Editing a nanobody against an aminotransferase domain

The target was an aminotransferase class I/II large domain-containing protein from Pseudomonadota: MKALELVREQPERRRRIFKNTIYFRKQMKSLGFNILGDDHPITPVMLGDANVAQRMSKELLNNGIYAVGFSFPVVPKGMARIRLQINSEHTVEELDKAIKIFKKVGTNLKVI

The starting binder was a 120-residue nanobody: QVQLQESGGGLVQAGGSLRLSCAASGSTSLIEGTGWYRQAPGKEREQVAGITSDGSTDYADSVKGRFTISRDNDTVYLQMNSLKPEDTAVYYCAAKALLSPSSFLARRYWGQGTQVTVSS

Predicted complex (target, then binder):
């Protein structure tokens, strides 16, 4: 892609990232997840306990969500989390499917 | 993104064998799994075999022991032995690939299909 075309497309990508981020964060918070930050596309789902983060990451993968848990020593002890990066190309349908899976897994593991 | 091209279909006598190939191109490092599906006229598309990026395989009961899925680099194969007339279908390759290396979501990409016809 030529540099001029890339510059013209960047505001549209930022708007889509912002829209997708706000939507996803709102839906996840409404389910009861502890989401750190306000509107950043990197969306940390705070879990606290390393074992919970590991189990949740495994169950998410089993359901088609490719999310890795972070725990000590990568993050401070007691601050384990899953980080999700919202993409400008995510569709609402894809986000809704992911939210349903987070609800299922989160409920089963008593995170929410 | 990911493009898939199937090959190896054709006409074969019952009891015979065919080997299907699925060549992937594009962002192939993002592929998390590839599967073979089939669809006979008037029927729903069904998965017959799958292989994940870590090499785990799975098969439909109707093809277990007769079909073998394998991978070599960006090409996935389906070895079909002891073919029966009921295996007649269009066979599709599908891959699930991440949108980017950091994405938590994958999309499914389909090939155009290759006809397998098993005569009695």
């Amino acid at each position: 892609m030529k540099a001029l075309e890339l510059v013209r497309e960047q505001p549209e990508r930022r708007r889509r990232i912002f829209k997708n981020t706000i939507y996803f964060r709102k839906q996840m918070k409404s389910l009861g997840f502890n989401i750190l930050g306000d509107d950043h596309p990197i969306t940390p789902v705070m879990l606290g306990d390393a074992n919970v983060a590991q189990r949740m990451s495994k169950e998410l993968l089993n359901n088609g969500i490719y999310a890795v848990g972070f725990s000590f020593p990568v993050v401070p002890k007691g601050m384990a989390r899953i980080r999700l990066q919202i993409n400008s190309e995510h569709t609402v349908e894809e986000l809704d499917k992911a939210i349903k899976i987070f609800k299922k897994v989160g409920t089963n593991l008593k995170v929410i | 993104q990911v493009q898939l091209q199937e090959s190896g279909g054709g006409l074969v006598q019952a009891g015979g064998s065919l080997r299907l190939s699925c060549a992937a191109s594009g962002s192939t490092s993002l592929i998390e799994g590839t599967g073979w599906y089939r669809q006979a006229p008037g029927k729903e598309r069904e998965q017959v075999a799958g292989i994940t990026s870590d090499g785990s395989t799975d098969y439909a009961d109707s093809v277990k022991g007769r079909f073998t899925i394998s991978r070599d680099n960006d090409t996935v194969y389906l070895q079909m032995n002891s073919l029966k007339p009921e295996d007649t279908a269009v066979y599709y390759c599908a891959a699930k690939a991440l949108l980017s290396p950091s994405s938590f979501l994958a999309r499914r990409y389909w090939g155009q299909g290759t006809q397998v016809t098993v005569s009695s």

On the target, the site combined helical residues such as Phe24, Lys58, Leu61, Asn62 and Glu94, a strand bearing Leu84 and Gln85, and loops bearing Gly64, Tyr66, Val68 and His90. The nanobody approached mainly through CDR3, with its Phe104 among the target's Phe24, Ile65, Leu84, Gln85, Ile86 and His90. Residues are numbered sequentially along each chain, not by an antibody scheme, and every edit is to the binder. All structures and binding outcomes here were computed, and none was measured.

1. Leu98Met, in CDR3, was predicted to harm binding. The leucine had rested against the target's Tyr66, and with methionine the complex could not be modelled reliably. A flexible, unbranched chain may have supported that ring less well. The starting design remained the current lead.

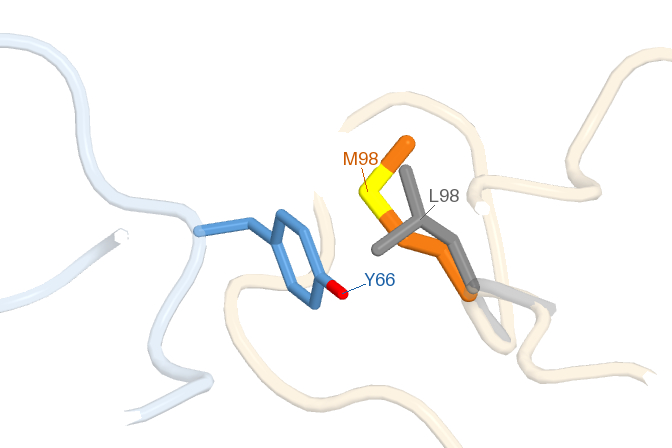
Leu98Met beside the target's Tyr66, with the old side chain in gray, the new one in orange and target residues in blue. The close-ups each come from a single predicted structure, whose polar contacts are dashed; only those that persist from model to model count as bonds in the text.

2. Given Leu105Val in CDR3, the binder was expected to bind much worse. Leu105 had lain against the target's His90 and Glu94, whereas the variant had no dependable placement. Valine is shorter and branches next to the backbone, so it may have lacked the reach or strained the loop. The edit was dropped.

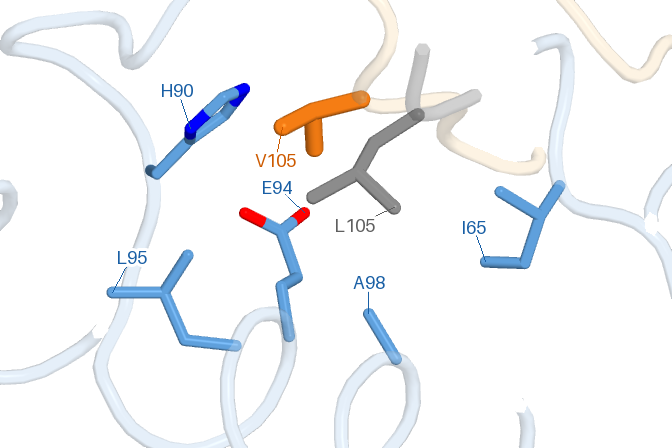
Leu105Val overlaid on the earlier design's pose, near the target's His90, Glu94 and Leu95.

3. Ser103Glu/Phe104Tyr/Leu105Val, all in CDR3, was strongly unfavorable for predicted binding and was discarded. Ser103 had only grazed the target's Tyr66 and His90, while Phe104 had occupied a largely hydrophobic pocket. No trustworthy pose emerged. Since Leu105Val alone had done similar damage, this candidate said little about the added charge or hydroxyl.

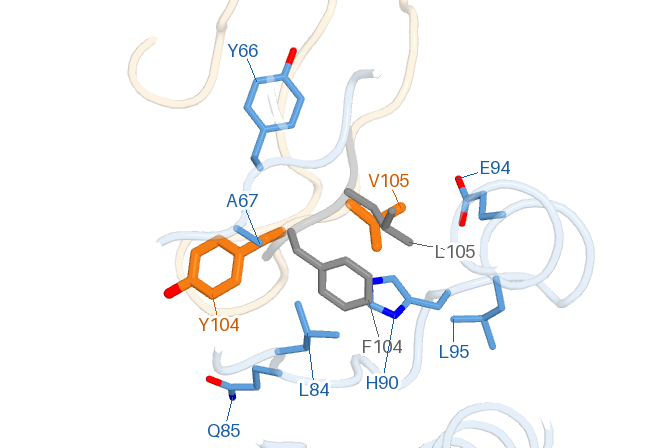
Phe104Tyr and Leu105Val overlaid on the earlier design's pose, near the target's Tyr66, Leu84, Gln85, His90 and Glu94.

4. Lys96Tyr/Phe104Trp/Ala106Val, again in CDR3, scored far better in the prediction and became the current lead. Lys96 had hardly reached the target's Tyr66, but Tyr96 lay against its Leu61. Trp104 kept the backbone hydrogen bond to Tyr66 and most of the pocket, exchanged Ile65 for Leu95 and Ala98, and hydrogen-bonded to the backbone of Gln85. Indole offers both a broader surface and an NH donor, which plausibly suited this pocket. Position 106 moved from the target's Tyr66 to Gly64, forming a backbone hydrogen bond there.

The pose also shifted. Binder Ser53 gained a hydrogen bond to Tyr66 and binder Asp58 a salt bridge to Lys58, while binder Arg107 lost its bond to Glu89. No single edit could take the credit.

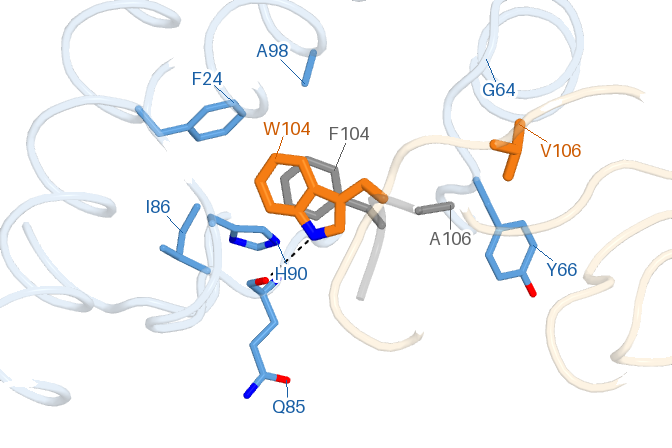
Phe104Trp and Ala106Val with the target's Phe24, Gly64, Tyr66, Gln85, Ile86, His90 and Ala98.

5. For modelled binding, Glu32Phe/Tyr96Thr was very harmful, and the current lead stood. Glu32 in CDR1 had leaned on the target's Tyr66, and Tyr96 on its Leu61. The variant could not be placed with confidence. Threonine may have been too small to cover Leu61, though the new phenylalanine could also have contributed.

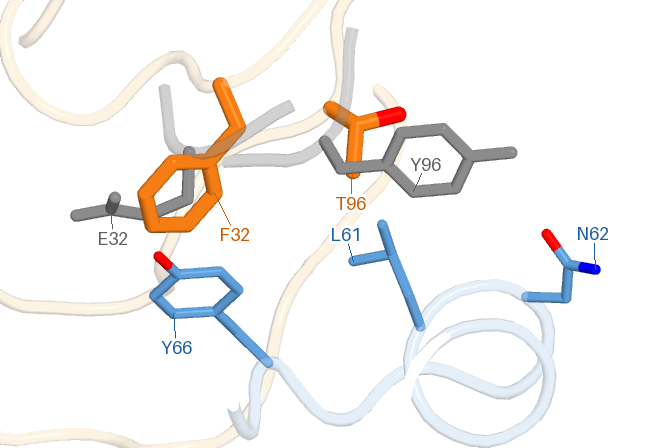
Glu32Phe and Tyr96Thr near the target's Leu61, Asn62 and Tyr66.

6. With Asp58Trp in CDR2, the binder was predicted to bind better, and this became the current lead. The salt bridge to the target's Lys58 disappeared, but tryptophan still lay against that lysine, and the binder's framework Gln47 gained a hydrogen bond to Asn62. Lysine has a long hydrocarbon stem, and covering it with a ring may have been worth more than a charge pair competing with water.

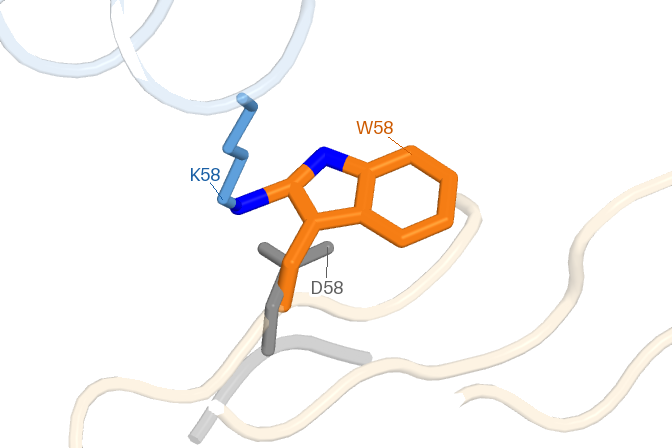
Asp58Trp beside the target's Lys58.

7. Glu32Arg/Ser53Val was favorable for computed binding and became the current lead. Arg32 pressed on the target's Tyr66 as glutamate had, while Val53 in CDR2 gave up serine's hydrogen bond to that residue. Elsewhere, binder Trp58 reached Leu61 and binder Leu98 eased away from Tyr66. Arginine often pairs well with aromatic rings, a possible explanation, but neither edit was tested alone.

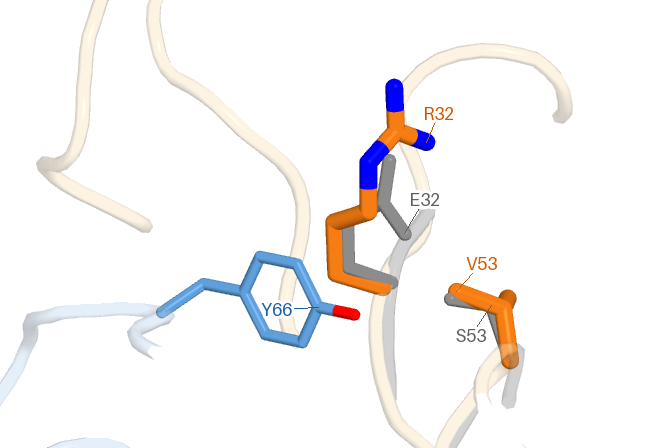
Glu32Arg and Ser53Val around the target's Tyr66.

8. Tyr96Leu came out worse than the current lead in the prediction and was not kept. By this stage Tyr96 both covered the target's Leu61 and hydrogen-bonded to Asn62, and leucine preserved only the packing. The binder's Asp54, Trp58 and Leu105 also lost their contacts with Val68, Leu61 and Ala98 respectively, although its Leu98, Val106 and Arg108 made new ones. Hydrophobicity alone seemed insufficient at position 96.

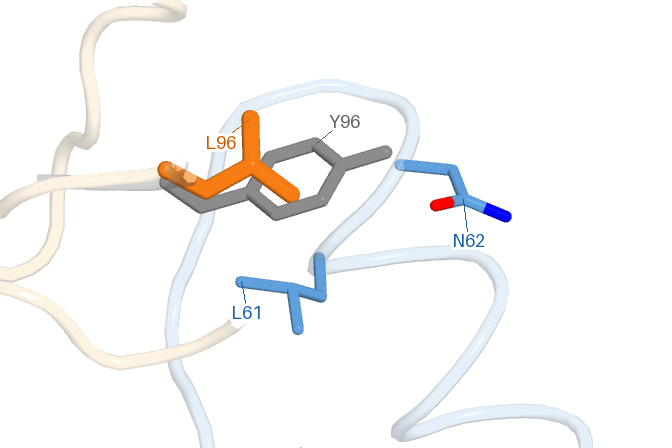
Tyr96Leu beside the target's Leu61 and Asn62.

9. For predicted binding, Asp54Ser in CDR2 was inconsequential, so the current lead kept its aspartate. Asp54 had sat against the target's Val68, whereas serine merely brushed Tyr66. A carboxylate is a poor partner for valine, so that contact probably offered little to lose.

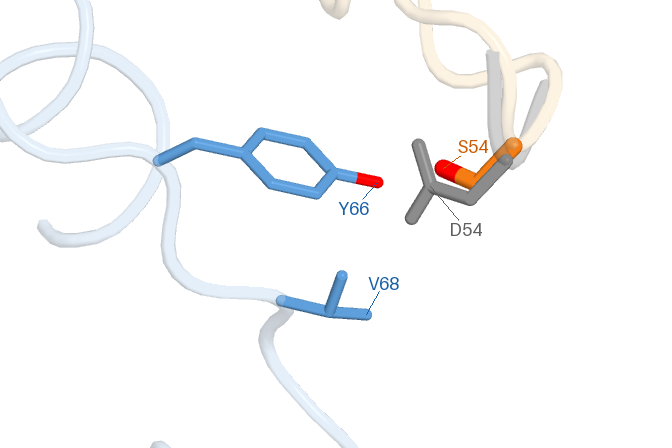
Asp54Ser near the target's Tyr66 and Val68.

10. Given Arg32Ile/Tyr96Leu, the binder was expected to bind much worse, and both edits were dropped. Ile32 still met the target's Tyr66 and Leu96 its Leu61, but Asn62 lost its hydrogen bonds from binder positions 96 and 47. The decline exceeded that of Tyr96Leu alone, suggesting that arginine suited position 32 better than isoleucine, at least in this background.

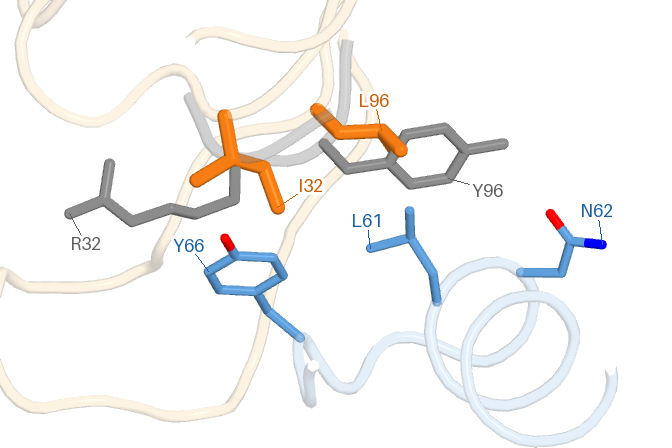
Arg32Ile and Tyr96Leu with the target's Leu61, Asn62 and Tyr66.

11. Val53Ser/Asp54Met was neutral for modelled binding and left the current lead in place. Ser53 restored the hydrogen bond to the target's Tyr66, and binder Leu98 returned to that ring, while Met54 only skimmed Tyr66 and Val68. Unless the effects cancelled, this stretch of CDR2 appeared tolerant.

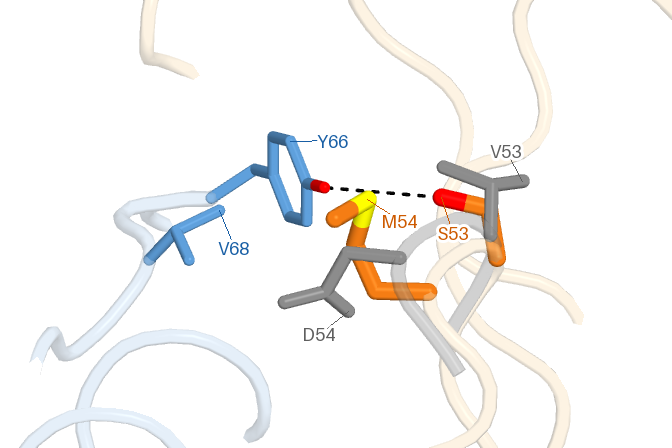
Val53Ser and Asp54Met near the target's Tyr66 and Val68.

12. Trp58Glu/Trp104Phe/Val106Leu fell far below the current lead in the prediction and was set aside. Glu58 scarcely met the target's Lys58, formed no salt bridge and abandoned Leu61. Phe104 retained the backbone bond to Tyr66 but lost Phe24, Leu95, Ala98 and the bond to Gln85. Leu106 kept its bond to Gly64 and spread onto Leu61, Ile65 and Tyr66, while binder Tyr96 came off Leu61. Removing both tryptophans was a plausible cause, though leucine may have shared the blame.

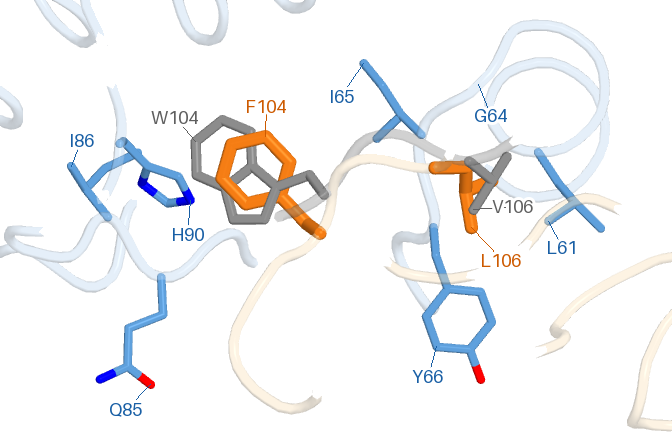
Trp104Phe and Val106Leu with the target's Leu61, Gly64, Tyr66, Gln85, Ile86 and His90.

13. For computed binding, Ser103Asp/Val106Leu was very harmful, and neither edit was retained. Ser103 had hydrogen-bonded to the target's Glu94, whereas aspartate bonded to His90. Leu106 made the same Gly64 contacts as valine, but the pose shifted, separating binder Trp58 from Lys58 and binder Gln47 from Asn62. Repulsion from Glu94, the bulkier leucine, or both might have moved the loop.

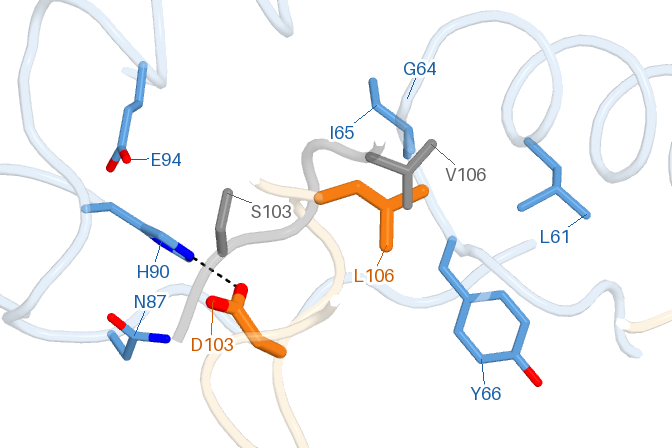
Ser103Asp and Val106Leu near the target's Gly64, Tyr66, His90 and Glu94.

14. With Gly33Asn/Thr52Ser/Tyr96Ser, the binder was predicted to bind worse, so the current lead stayed. Asn33 in CDR1 settled against the target's Leu61, which glycine had only grazed, and Ser52 in CDR2 lost threonine's faint contact there. Ser96 hardly reached Leu61 and made no bond to Asn62, although binder Arg108 picked one up. Serine's hydroxyl probably sat on too short a side chain to replace tyrosine's, but the edits were not separated.

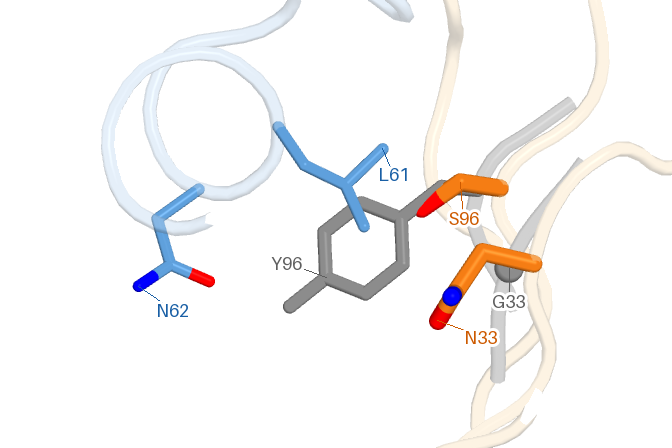
Gly33Asn and Tyr96Ser beside the target's Leu61 and Asn62.

15. Tyr96Leu/Leu98Trp was strongly unfavorable for predicted binding and was discarded. Leu98 had been only lightly in contact with the target's Tyr66, and the variant yielded no reliable complex. Because Tyr96Leu alone had kept a pose, the bulky tryptophan probably added to the damage.

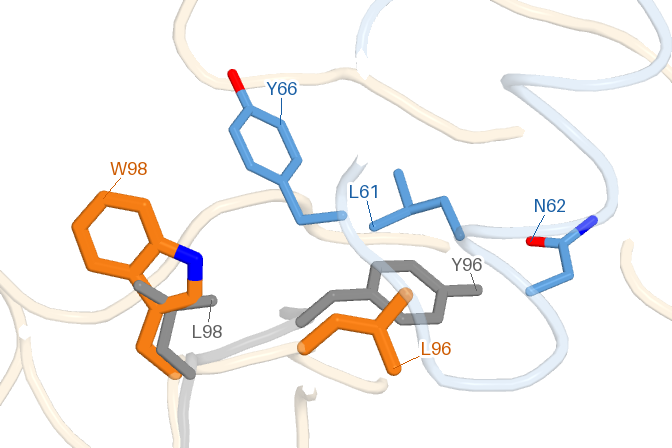
Tyr96Leu and Leu98Trp near the target's Leu61, Asn62 and Tyr66.

16. Tyr96His/Leu98Val scored far worse than the current lead in the prediction and was dropped. His96 lay on the target's Leu61 without bonding to Asn62, and Val98 grazed Tyr66 much as leucine had. Binder Val106 gained contact with Tyr66, while binder Trp58 left Leu61 and binder Asp54 left Val68. These modest changes did not fully explain so large a decline.

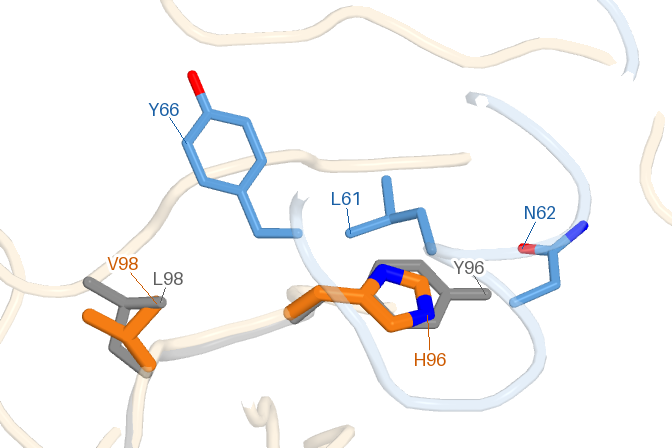
Tyr96His and Leu98Val near the target's Leu61, Asn62 and Tyr66.

The best design overall was candidate 7, carrying Glu32Arg/Ser53Val/Asp58Trp/Lys96Tyr/Phe104Trp/Ala106Val. It had a confidently modelled interface and was predicted to bind far better than the start: QVQLQESGGGLVQAGGSLRLSCAASGSTSLIRGTGWYRQAPGKEREQVAGITVDGSTWYADSVKGRFTISRDNDTVYLQMNSLKPEDTAVYYCAAYALLSPSSWLVRRYWGQGTQVTVSS

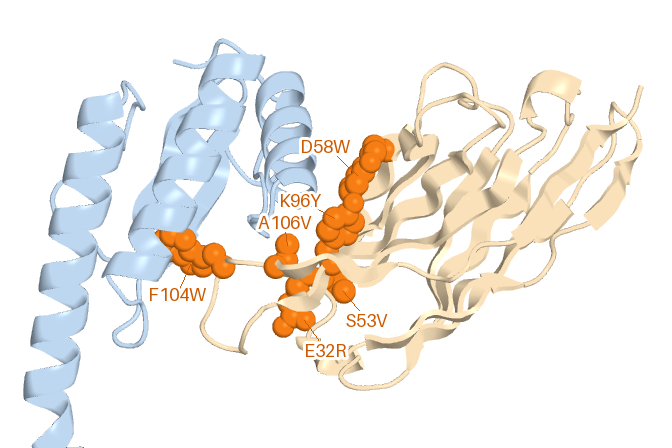
The final complex, with the target in pale blue, the binder in pale orange and side chains that differ from the start as orange spheres.

The predictions favored a binder centred on CDR3. Its Trp104 filled the target pocket formed by Phe24, Leu84, Ile86, His90, Leu95 and Ala98, and the backbone at binder positions 104 and 106 paired with the target's Tyr66 and Gly64. Alongside, the best design had a small polar Ser103 facing Glu94, Leu105 against the neighbouring helix surface and a compact Val106. The preferences at 103, 104 and 106 rested on combined edits and were less certain.

On the helix bearing the target's Lys58, Leu61 and Asn62, the predictions favored aromatic residues: tryptophan at binder position 58, and at 96 a tyrosine able to pack and hydrogen-bond at once. Binder Arg32 appeared to suit the target's Tyr66, while positions 53 and 54 looked forgiving. The predictions argued against shortening Leu105 or replacing Tyr96 or Leu98 and, more tentatively, against an acid at 103 or leucine at 106.